Target, a DUF4410 domain-containing protein from Neisseria: MKKHTIFLAAALAAASASATEIHIAHSIPYQDESRIDRRITSECTKIGEFMSESVAKNAAKQGITVVRTAEDLSGQHTYAKIEIDSAVSAGSAYIGHSKSISIYAELIENGEVVRKTSLTRHSGGGFMGGFKGSCAVLNRTANVLGKDIAKWLGGQESR

Starting binder, a nanobody of 125 residues: QVQLVESGGGSVQAGGSLRLSCAASGQNLEILAWGWFRQAPGKEREGVAALDLEDDSPYYADSVKGRFTVSLDNAKNTVYLQMNSLKPEDTALYYCAAEVDYLSSSYHSSDKVYWGQGTQVTVSA

Structure prediction before any mutation:
């Protein structure tokens, strides 16, 4: 009776190729916009754009080239499909009200998902809302999430 | 922890200038925004100027536009408030503030606001 050797599943690491450009949407979309408070979607219209720009900027600091492209990513060999799962503003009080944004992301190479993550950021409000207006805290939360996504693209396995 | 130390306050005659400084120190300094606030006796604290590092844009209260300028020396983690054409109504205790992200966890974070102890600015007529 021959023994069967069990192979450990090799991690797919092809995403770390140094010359590869990673494409993302120019503005990161909601997974389901109808589930988001309409005041957020109608008034805070830049969340997806700021998040996308933040991903590219912070990825560049790590030596990773991110290209923000038209929304159809499926034509690209290497892309990250990123969607906003939730955006919440608890703001009945102007100062100090809580905000949060959650995202889901997949890194796709040659039509296959090679990595995925879910990320959430919360904010206690800060002071920039008093200078910039009511959407500023959500926009900053999106920018911080963009930094988190860039770290994840750099090969840090998100947990 | 983050510590903010203001300096540059003092007494000046109306029409004069002062430059306030605020230096940040501490571990894991990832500052997202700087703010300058002031509080005169018997009044509520008010925002004076802010610098948002996410868009590199300065913001000012209407009462100080054109007279005050906020700037940053990022290498020294120091923000400045240049105050020109000072008026007696600018007399107040001036505070700096910083919004800091000190949590790097992908699954949980909250930003925190740190405040300095304040530096007195007195403008005599």
């Amino acid at each position: 009776m021959k023994k069967h050797t069990i192979f450990l599943a090799a991690a797919l690491a092809a995403a770390s190729a140094s010359a590869t450009e990673i494409h993302i949407a120019h503005s990161i979309p909601y997974q389901d916009e109808s589930r988001i408070d309409r005041r957020i979607t109608s008034e805070c219209t830049k969340i997806g754009e700021f998040m996308s720009e933040s991903v590219a900027k912070n990825a560049a600091k790590q030596g990773i080239t991110v290209v923000r492209t038209a929304e159809d990513l499926s034509g690209q060999h290497t892309y990250a499909k990123i969607e906003i799962d939730s955006a919440v503003s608890a703001g009945s009080a102007y100062i100090g009200h809580s905000k949060s944004i959650s995202i889901y992301a997949e890194l796709i190479e040659n039509g296959e998902v090679v990595r995925k993550t879910s990320l959430t950021r919360h904010s206690g409000g800060g002071f920039m809302g008093g200078f910039k207006g009511s959407c500023a805290v959500l926009n900053r939360t999106a920018n911080v999430l963009g930094k988190d996504i860039a770290k994840w693209l750099g090969g840090q396995e998100s947990r | 922890q983050v510590q903010l130390v203001e300096s540059g306050g003092g007494s000046v005659q109306a029409g004069g200038s002062l430059r306030l400084s605020c230096a940040a120190s501490g571990q894991n300094l990832e500052i997202l925004a700087w703010g300058w606030f002031r509080q005169a006796p018997g009044k509520e604290r008010e925002g004076v100027a802010a610098l948002d590092l996410e868009d590199d844009s300065p913001y000012y209260a209407d009462s100080v536009k054109g007279r005050f300028t906020v700037s940053l020396d990022n290498a020294k983690n120091t923000v400045y408030l240049q105050m020109n054409s000072l008026k007696p109504e600018d007399t107040a205790l001036y505070y700096c503030a910083a919004e800091v992200d000190y949590l790097s966890s992908s699954y949980h974070s909250s930003d925190k606001v740190y405040w300095g102890q304040g530096t007195q600015v007195t403008v005599s007529a």

The site includes a target strand around Arg121, a glycine-rich loop, a patch formed by Phe127, Met128 and Phe131 beside Lys132, and a helix bearing Arg140 and Lys147. Numbering is sequential along each chain, not an antibody scheme. Unless marked otherwise, residues numbered 117 and above are the target's, and lower ones are the binder's.

Every structure and effect described here is computed, not measured. Each step alters the baseline, meaning the best design so far, which only an improvement replaces.

Q: Is Asp52Leu/Asp101Lys/Ser110Pro predicted to weaken the binder?

A: Yes, it is predicted to be weaker, and no reliable pose emerges. Asp52 in CDR2 and Asp101 in CDR3 form salt bridges with Lys132 and Arg121, while Ser110 only brushes His122. Removing both acids and placing lysine near arginine may be costly.

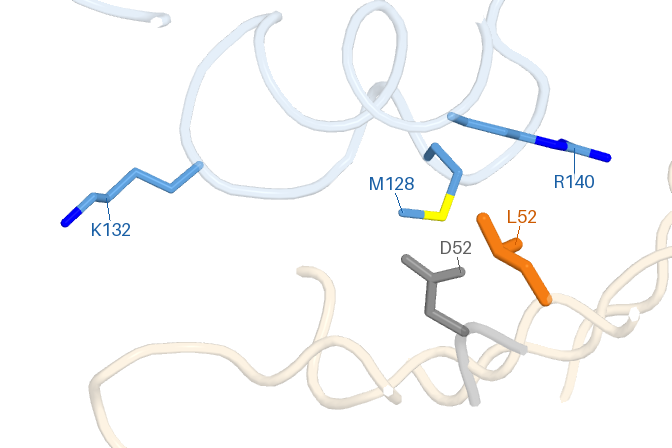
Asp52Leu near Met128, Lys132 and Arg140, with the old side chain gray, the new one orange and target residues blue. The close-ups each come from a single predicted structure, whose polar contacts are dashed; the text goes by what most predictions agree on, which may be fewer bonds.

Q: True or false: Ala33Phe/Ser109Gln weakens predicted binding.

A: True, it weakens, and the binder's placement becomes uncertain. Ala33 in CDR1 sits against Phe127 and Met128, where a ring may not fit. Ser109 hydrogen-bonds to Arg121, so either substitution could be responsible.

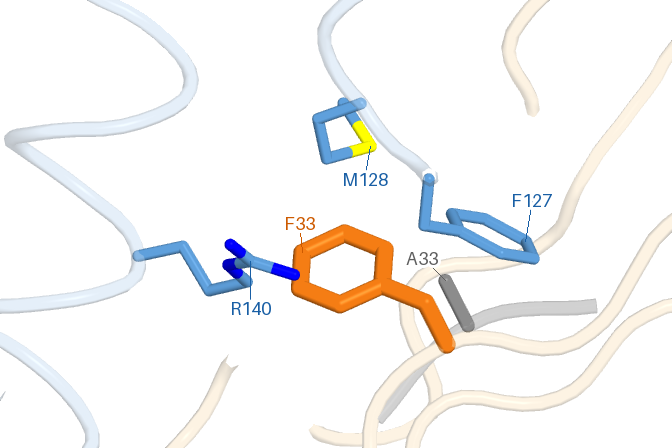
Ala33Phe near Phe127, Met128 and Arg140.

Q: Does Asp111Asn improve predicted recognition of the target?

A: No, it stays about the same, so the baseline stands. Asp111 in CDR3 bonds to Ser123 and Gly124 and pairs with Arg140, whereas neutral asparagine only grazes Arg121 and His122. Those lost bonds appear dispensable.

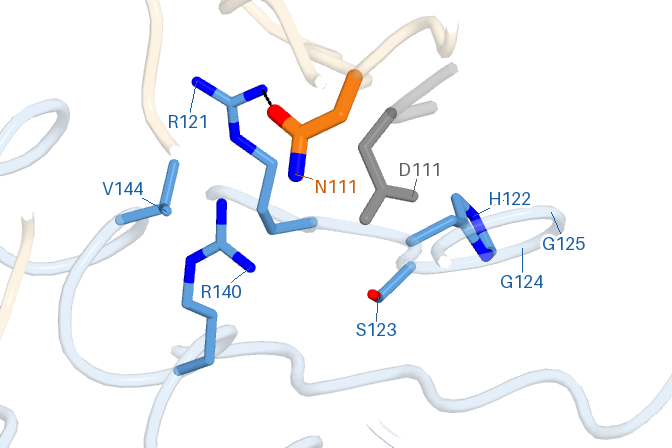
Asp111Asn near Arg121, His122, Ser123, Gly124 and Arg140.

Q: What is the net effect of Asp55Phe on modelled binding?

A: A net loss, with no dependable pose. Asp55 in CDR2 forms a salt bridge with Lys132, which an uncharged ring cannot supply.

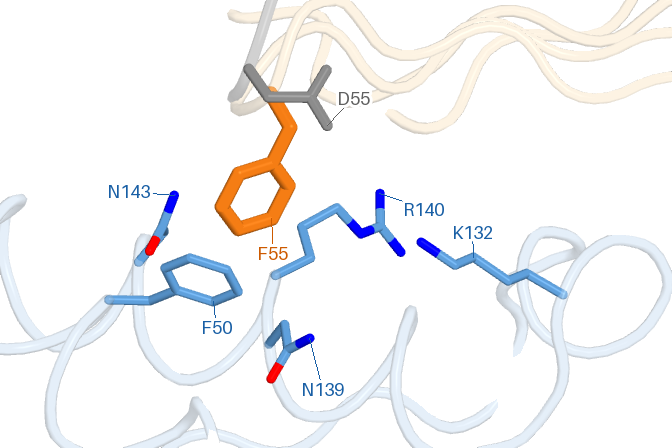
Asp55Phe near Lys132, Asn139, Arg140 and Asn143.

Q: Does Asp55Glu/Tyr59Phe/Tyr107Phe compromise predicted binding relative to the baseline?

A: Yes, it does, leaving the pose unresolved. Glutamate keeps the charge facing Lys132 but lengthens the side chain. Tyr59, lying against Met128, Phe131 and Lys132, loses its hydroxyl, as does Tyr107 at the strand's fringe. These conservative changes cannot be judged separately.

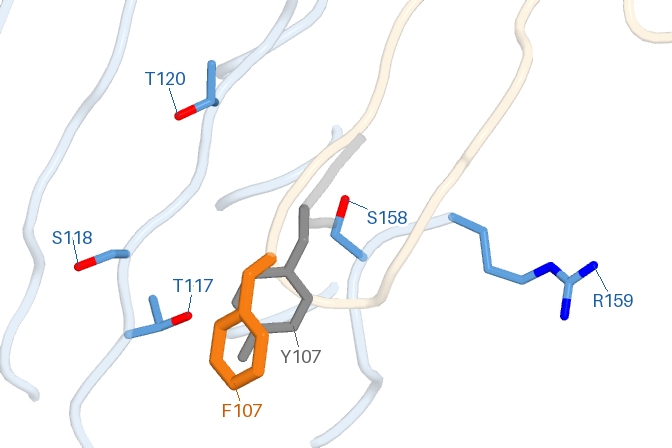
Tyr107Phe near Thr117, Ser118, Thr120, Ser158 and Arg159.

Q: In predicted binding, is Gly35Arg/Ala97Gln an improvement or a regression?

A: A regression, without a trustworthy pose. Gly35 in CDR1 skims Phe127, and Ala97 in CDR3 rests against it. Long polar side chains probably crowd the space this ring occupies.

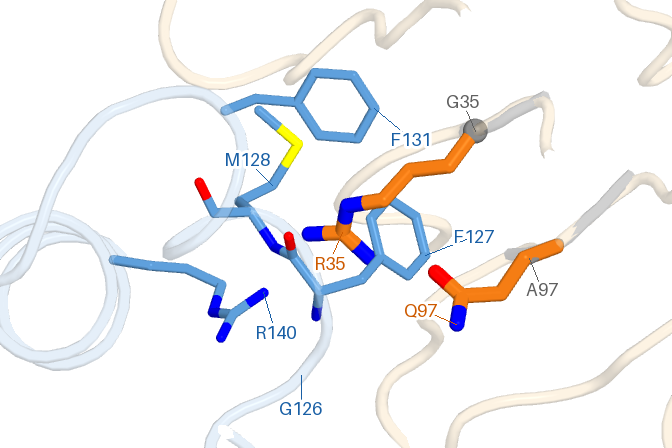
Gly35Arg/Ala97Gln laid onto the earlier pose, near Phe127, Met128 and Phe131.

Q: Would Asp55Gln be expected to make this a weaker binder?

A: Yes, weaker in the prediction, and again the pose is uncertain. Glutamine is polar but cannot form a salt bridge with Lys132. Together with the phenylalanine and glutamate variants, this suggests a preference for a short acid.

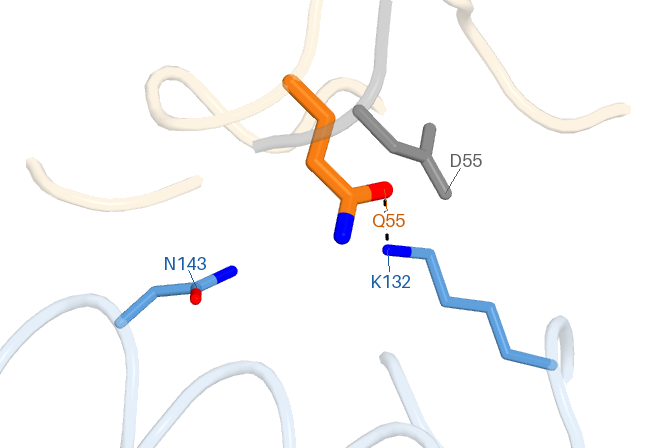
Asp55Gln near Lys132 and Asn143.

Q: True or false: Asp101Phe/Asp111Asn lowers predicted affinity.

A: False, predicted affinity rises, and both substitutions enter the baseline. Phe101 trades the Arg121 salt bridge for packing against Arg121, Val144, Lys147, Asp148 and Lys151, whose carbon chains can support a ring. Asn111 hydrogen-bonds to Arg121, and Glu54 gains a salt bridge with Lys147. Since Asp111Asn alone changes little, Phe101 likely drives the gain, perhaps with its help.

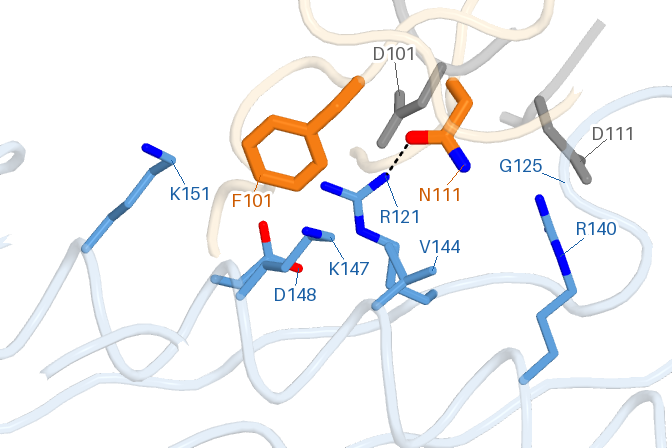
Asp101Phe/Asp111Asn near Arg121, Val144, Lys147, Asp148 and Lys151.

Q: Does Leu32Ile/Ser110Arg confer better recognition in the model?

A: No, modelled recognition worsens sharply. Leu32 in CDR1 packs against Val144 and Lys147, but isoleucine merely grazes Arg140, and Phe101 loses part of its packing. Arg110 only brushes His122 while adding positive charge near a basic surface. Either shape or charge could be to blame.

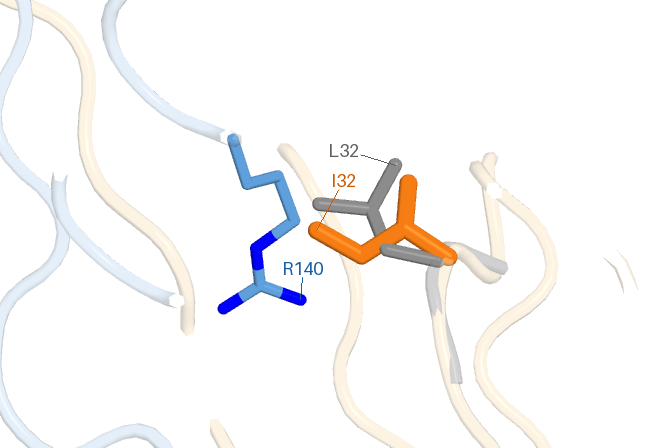
Leu32Ile near Arg140, with the old binder laid onto the new pose.

Q: What does Glu30Asp/Glu99Phe do to predicted binding overall?

A: It brings a large loss, and no credible pose. Glu30 in CDR1 pairs with Lys147, which a shorter acid may not reach. Glu99 in CDR3 touches Phe127 and pairs with Arg140, a salt bridge phenylalanine cannot make.

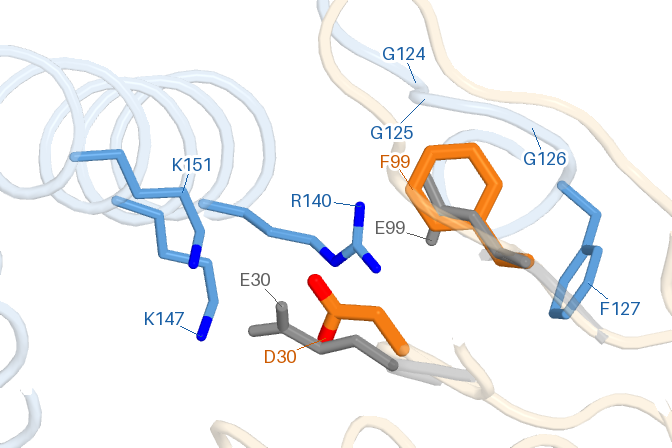
Glu30Asp/Glu99Phe laid onto the earlier pose, near Phe127, Arg140 and Lys147.

Q: Is Glu54Asp/Tyr59Met/Asn111Gly expected to compromise binding?

A: Yes, severely, and the model finds no secure placement. The acid reaching Lys147 is shortened, and the side chain bonding to Arg121 disappears. Methionine also removes the Tyr59 ring, which covers Met128 and Phe131, and its hydrogen bond to Lys132. The shares of blame are unknown.

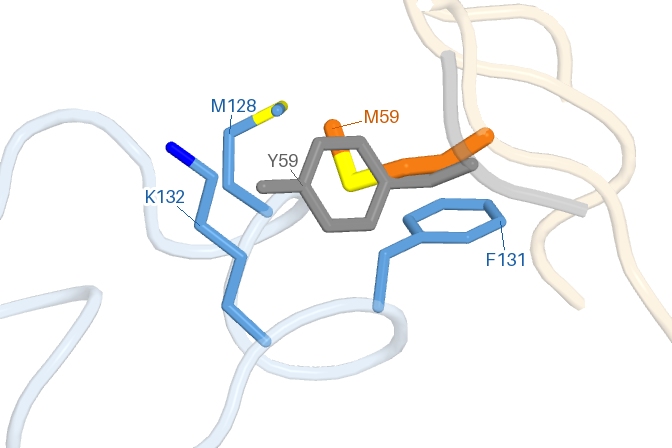
Tyr59Met near Met128, Phe131 and Lys132.

Q: For modelled binding, is Glu54Val an improvement or a regression over the baseline?

A: An improvement, and it is kept. Glu54 in CDR2 packs against Arg140 and Val144 and pairs with Lys147. Valine gives up that salt bridge and nestles against Arg140 and Asn143, suggesting that compact nonpolar packing suits this part of the helix better than charge.

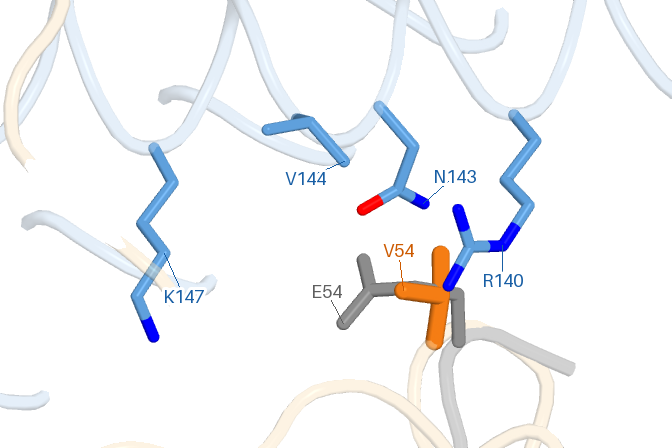
Glu54Val near Arg140, Asn143, Val144 and Lys147.

Q: Might Ser105Arg/Ser110Ile/Val113Ser leave the binder weaker in the prediction?

A: Yes, predicted binding weakens. CDR3 positions 105 and 110 make only glancing contacts before and after. Val113, however, packs against Gly126 and Phe127, which serine only skims, so lost nonpolar cover is a plausible cause.

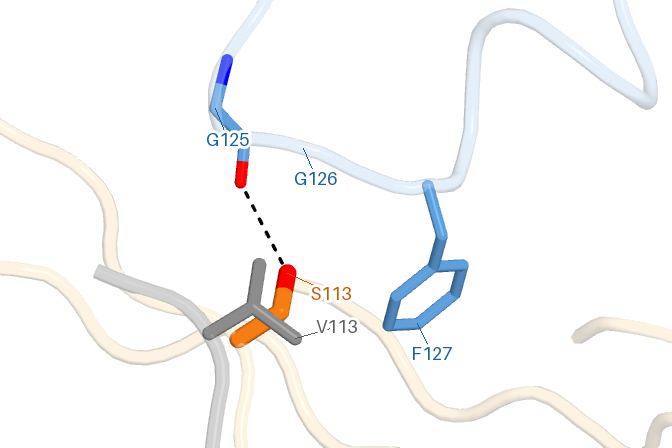
Val113Ser near Gly125, Gly126 and Phe127.

Q: True or false: Tyr107Thr/His108Val/Ser109Asn weakens computed binding.

A: False, it strengthens, and all three carry forward. Previously, of these residues only His108 makes firm contact, against His122. Now Thr107 packs against Ser118, Val108 against Thr120 and Asn109 against Arg121. Backbone hydrogen bonds join Thr107 to Thr120, and Asn109 to Thr120 and His122. Threonine and valine favor extended chains, which may help CDR3 pair with the target strand.

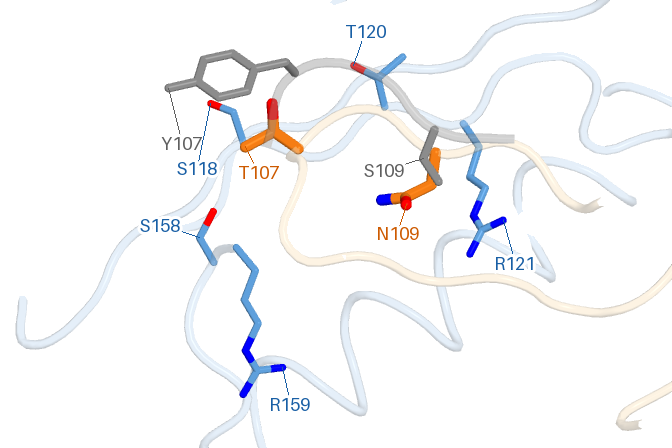
Tyr107Thr and Ser109Asn near Ser118, Thr120 and Arg121.

Q: Does Ser106Pro/Asn109Ser improve predicted recognition?

A: Yes, it improves, giving a new baseline. The restored Ser109 keeps the backbone pairing, which therefore does not need asparagine, and hydrogen-bonds to Arg121. Pro106, like the serine it replaces, hardly meets the target but may stiffen the loop. Neither can take sole credit.

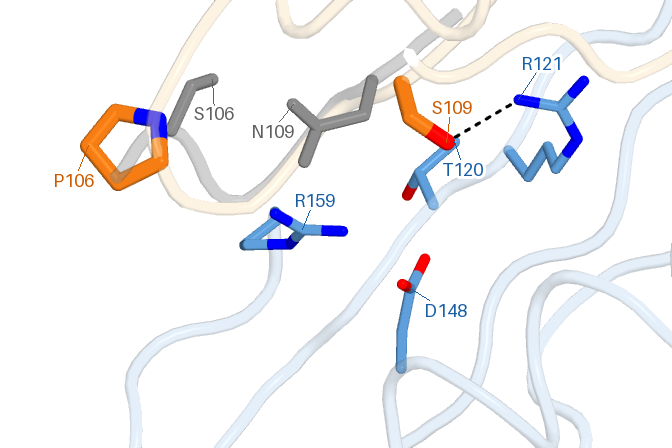
Ser106Pro/Asn109Ser near Thr120, Arg121, Asp148 and Arg159.

Q: What is the net effect of Gly35Asn/Leu103Met on predicted binding?

A: A net loss. Where glycine only skims Phe127, Asn35 packs against it and bonds to its backbone, but the binder's Phe37 loses contact with that ring, and Ala33 with Met128. Met103, replacing a leucine with no steady contact, just brushes Asp148. As with arginine, bulk at position 35 may disturb the surrounding fit.

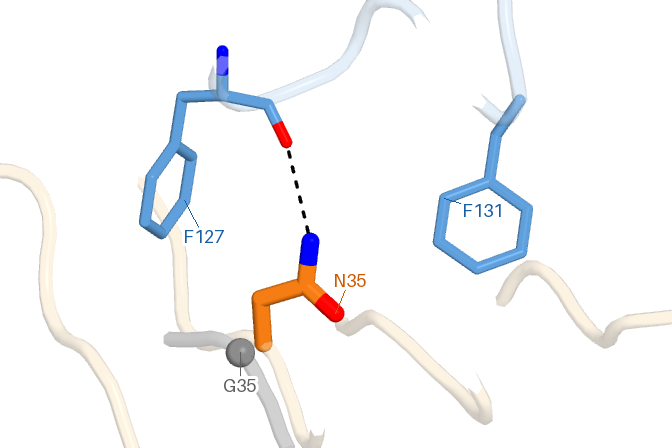
Gly35Asn near Phe127 and Phe131.

Q: Does Asp55Ser/Leu103Val compromise modelled binding?

A: Yes, heavily. Serine only grazes Lys132, losing the salt bridge, and the bond from Glu99 to the Phe127 backbone also goes. Position 103 has no steady contact either way, so the loss of Asp55 is the likelier cause.

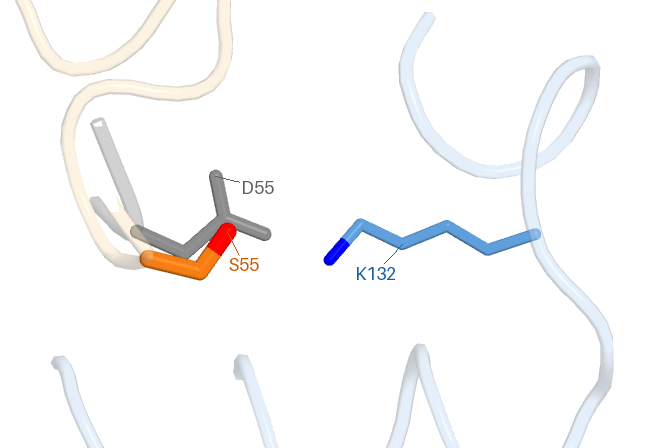
Asp55Ser near Lys132.

The best design carries Glu54Val/Asp101Phe/Ser106Pro/Tyr107Thr/His108Val/Asp111Asn. It is predicted to bind far better than the starting nanobody, with a confidently modelled interface.

Its sequence: QVQLVESGGGSVQAGGSLRLSCAASGQNLEILAWGWFRQAPGKEREGVAALDLVDDSPYYADSVKGRFTVSLDNAKNTVYLQMNSLKPEDTALYYCAAEVFYLSSPTVSSNKVYWGQGTQVTVSA

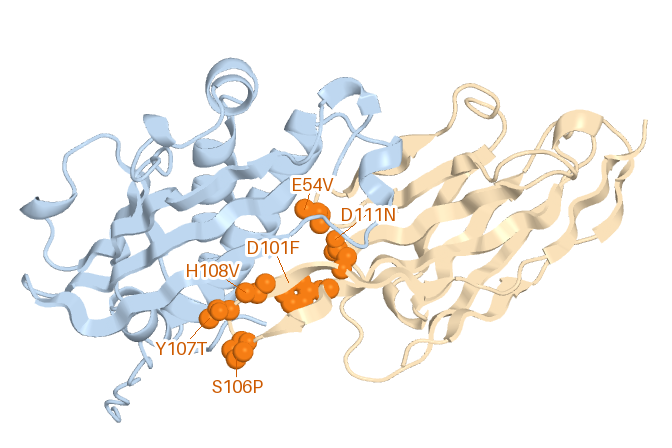
The final complex, with the target pale blue, the binder pale orange and side chains that differ from the start as orange spheres.

Against this target, the predictions favor a close nonpolar fit around Phe127, Met128 and Phe131. The binder supplies it with Phe37, Tyr59 and Val113, alongside small residues at 33, 35, 50 and 97. They also favor acids facing selected basic residues: Asp52 and Asp55 at Lys132, Glu99 at Arg140 and Glu30 at Lys147. The evidence is clearest for Asp55, since the others change only in combination.

Along the helix, the predictions prefer nonpolar packing by Val54 and Phe101 to the salt bridges that acids make there. Along the strand, they favor backbone pairing through positions 107 to 109, with Ser109 and Asn111 hydrogen-bonding to Arg121. The changes to avoid, on this computed evidence, are replacing Asp55, crowding Phe127, stripping its nonpolar cover and adding positive charge to CDR3, though the last three appear only alongside other substitutions.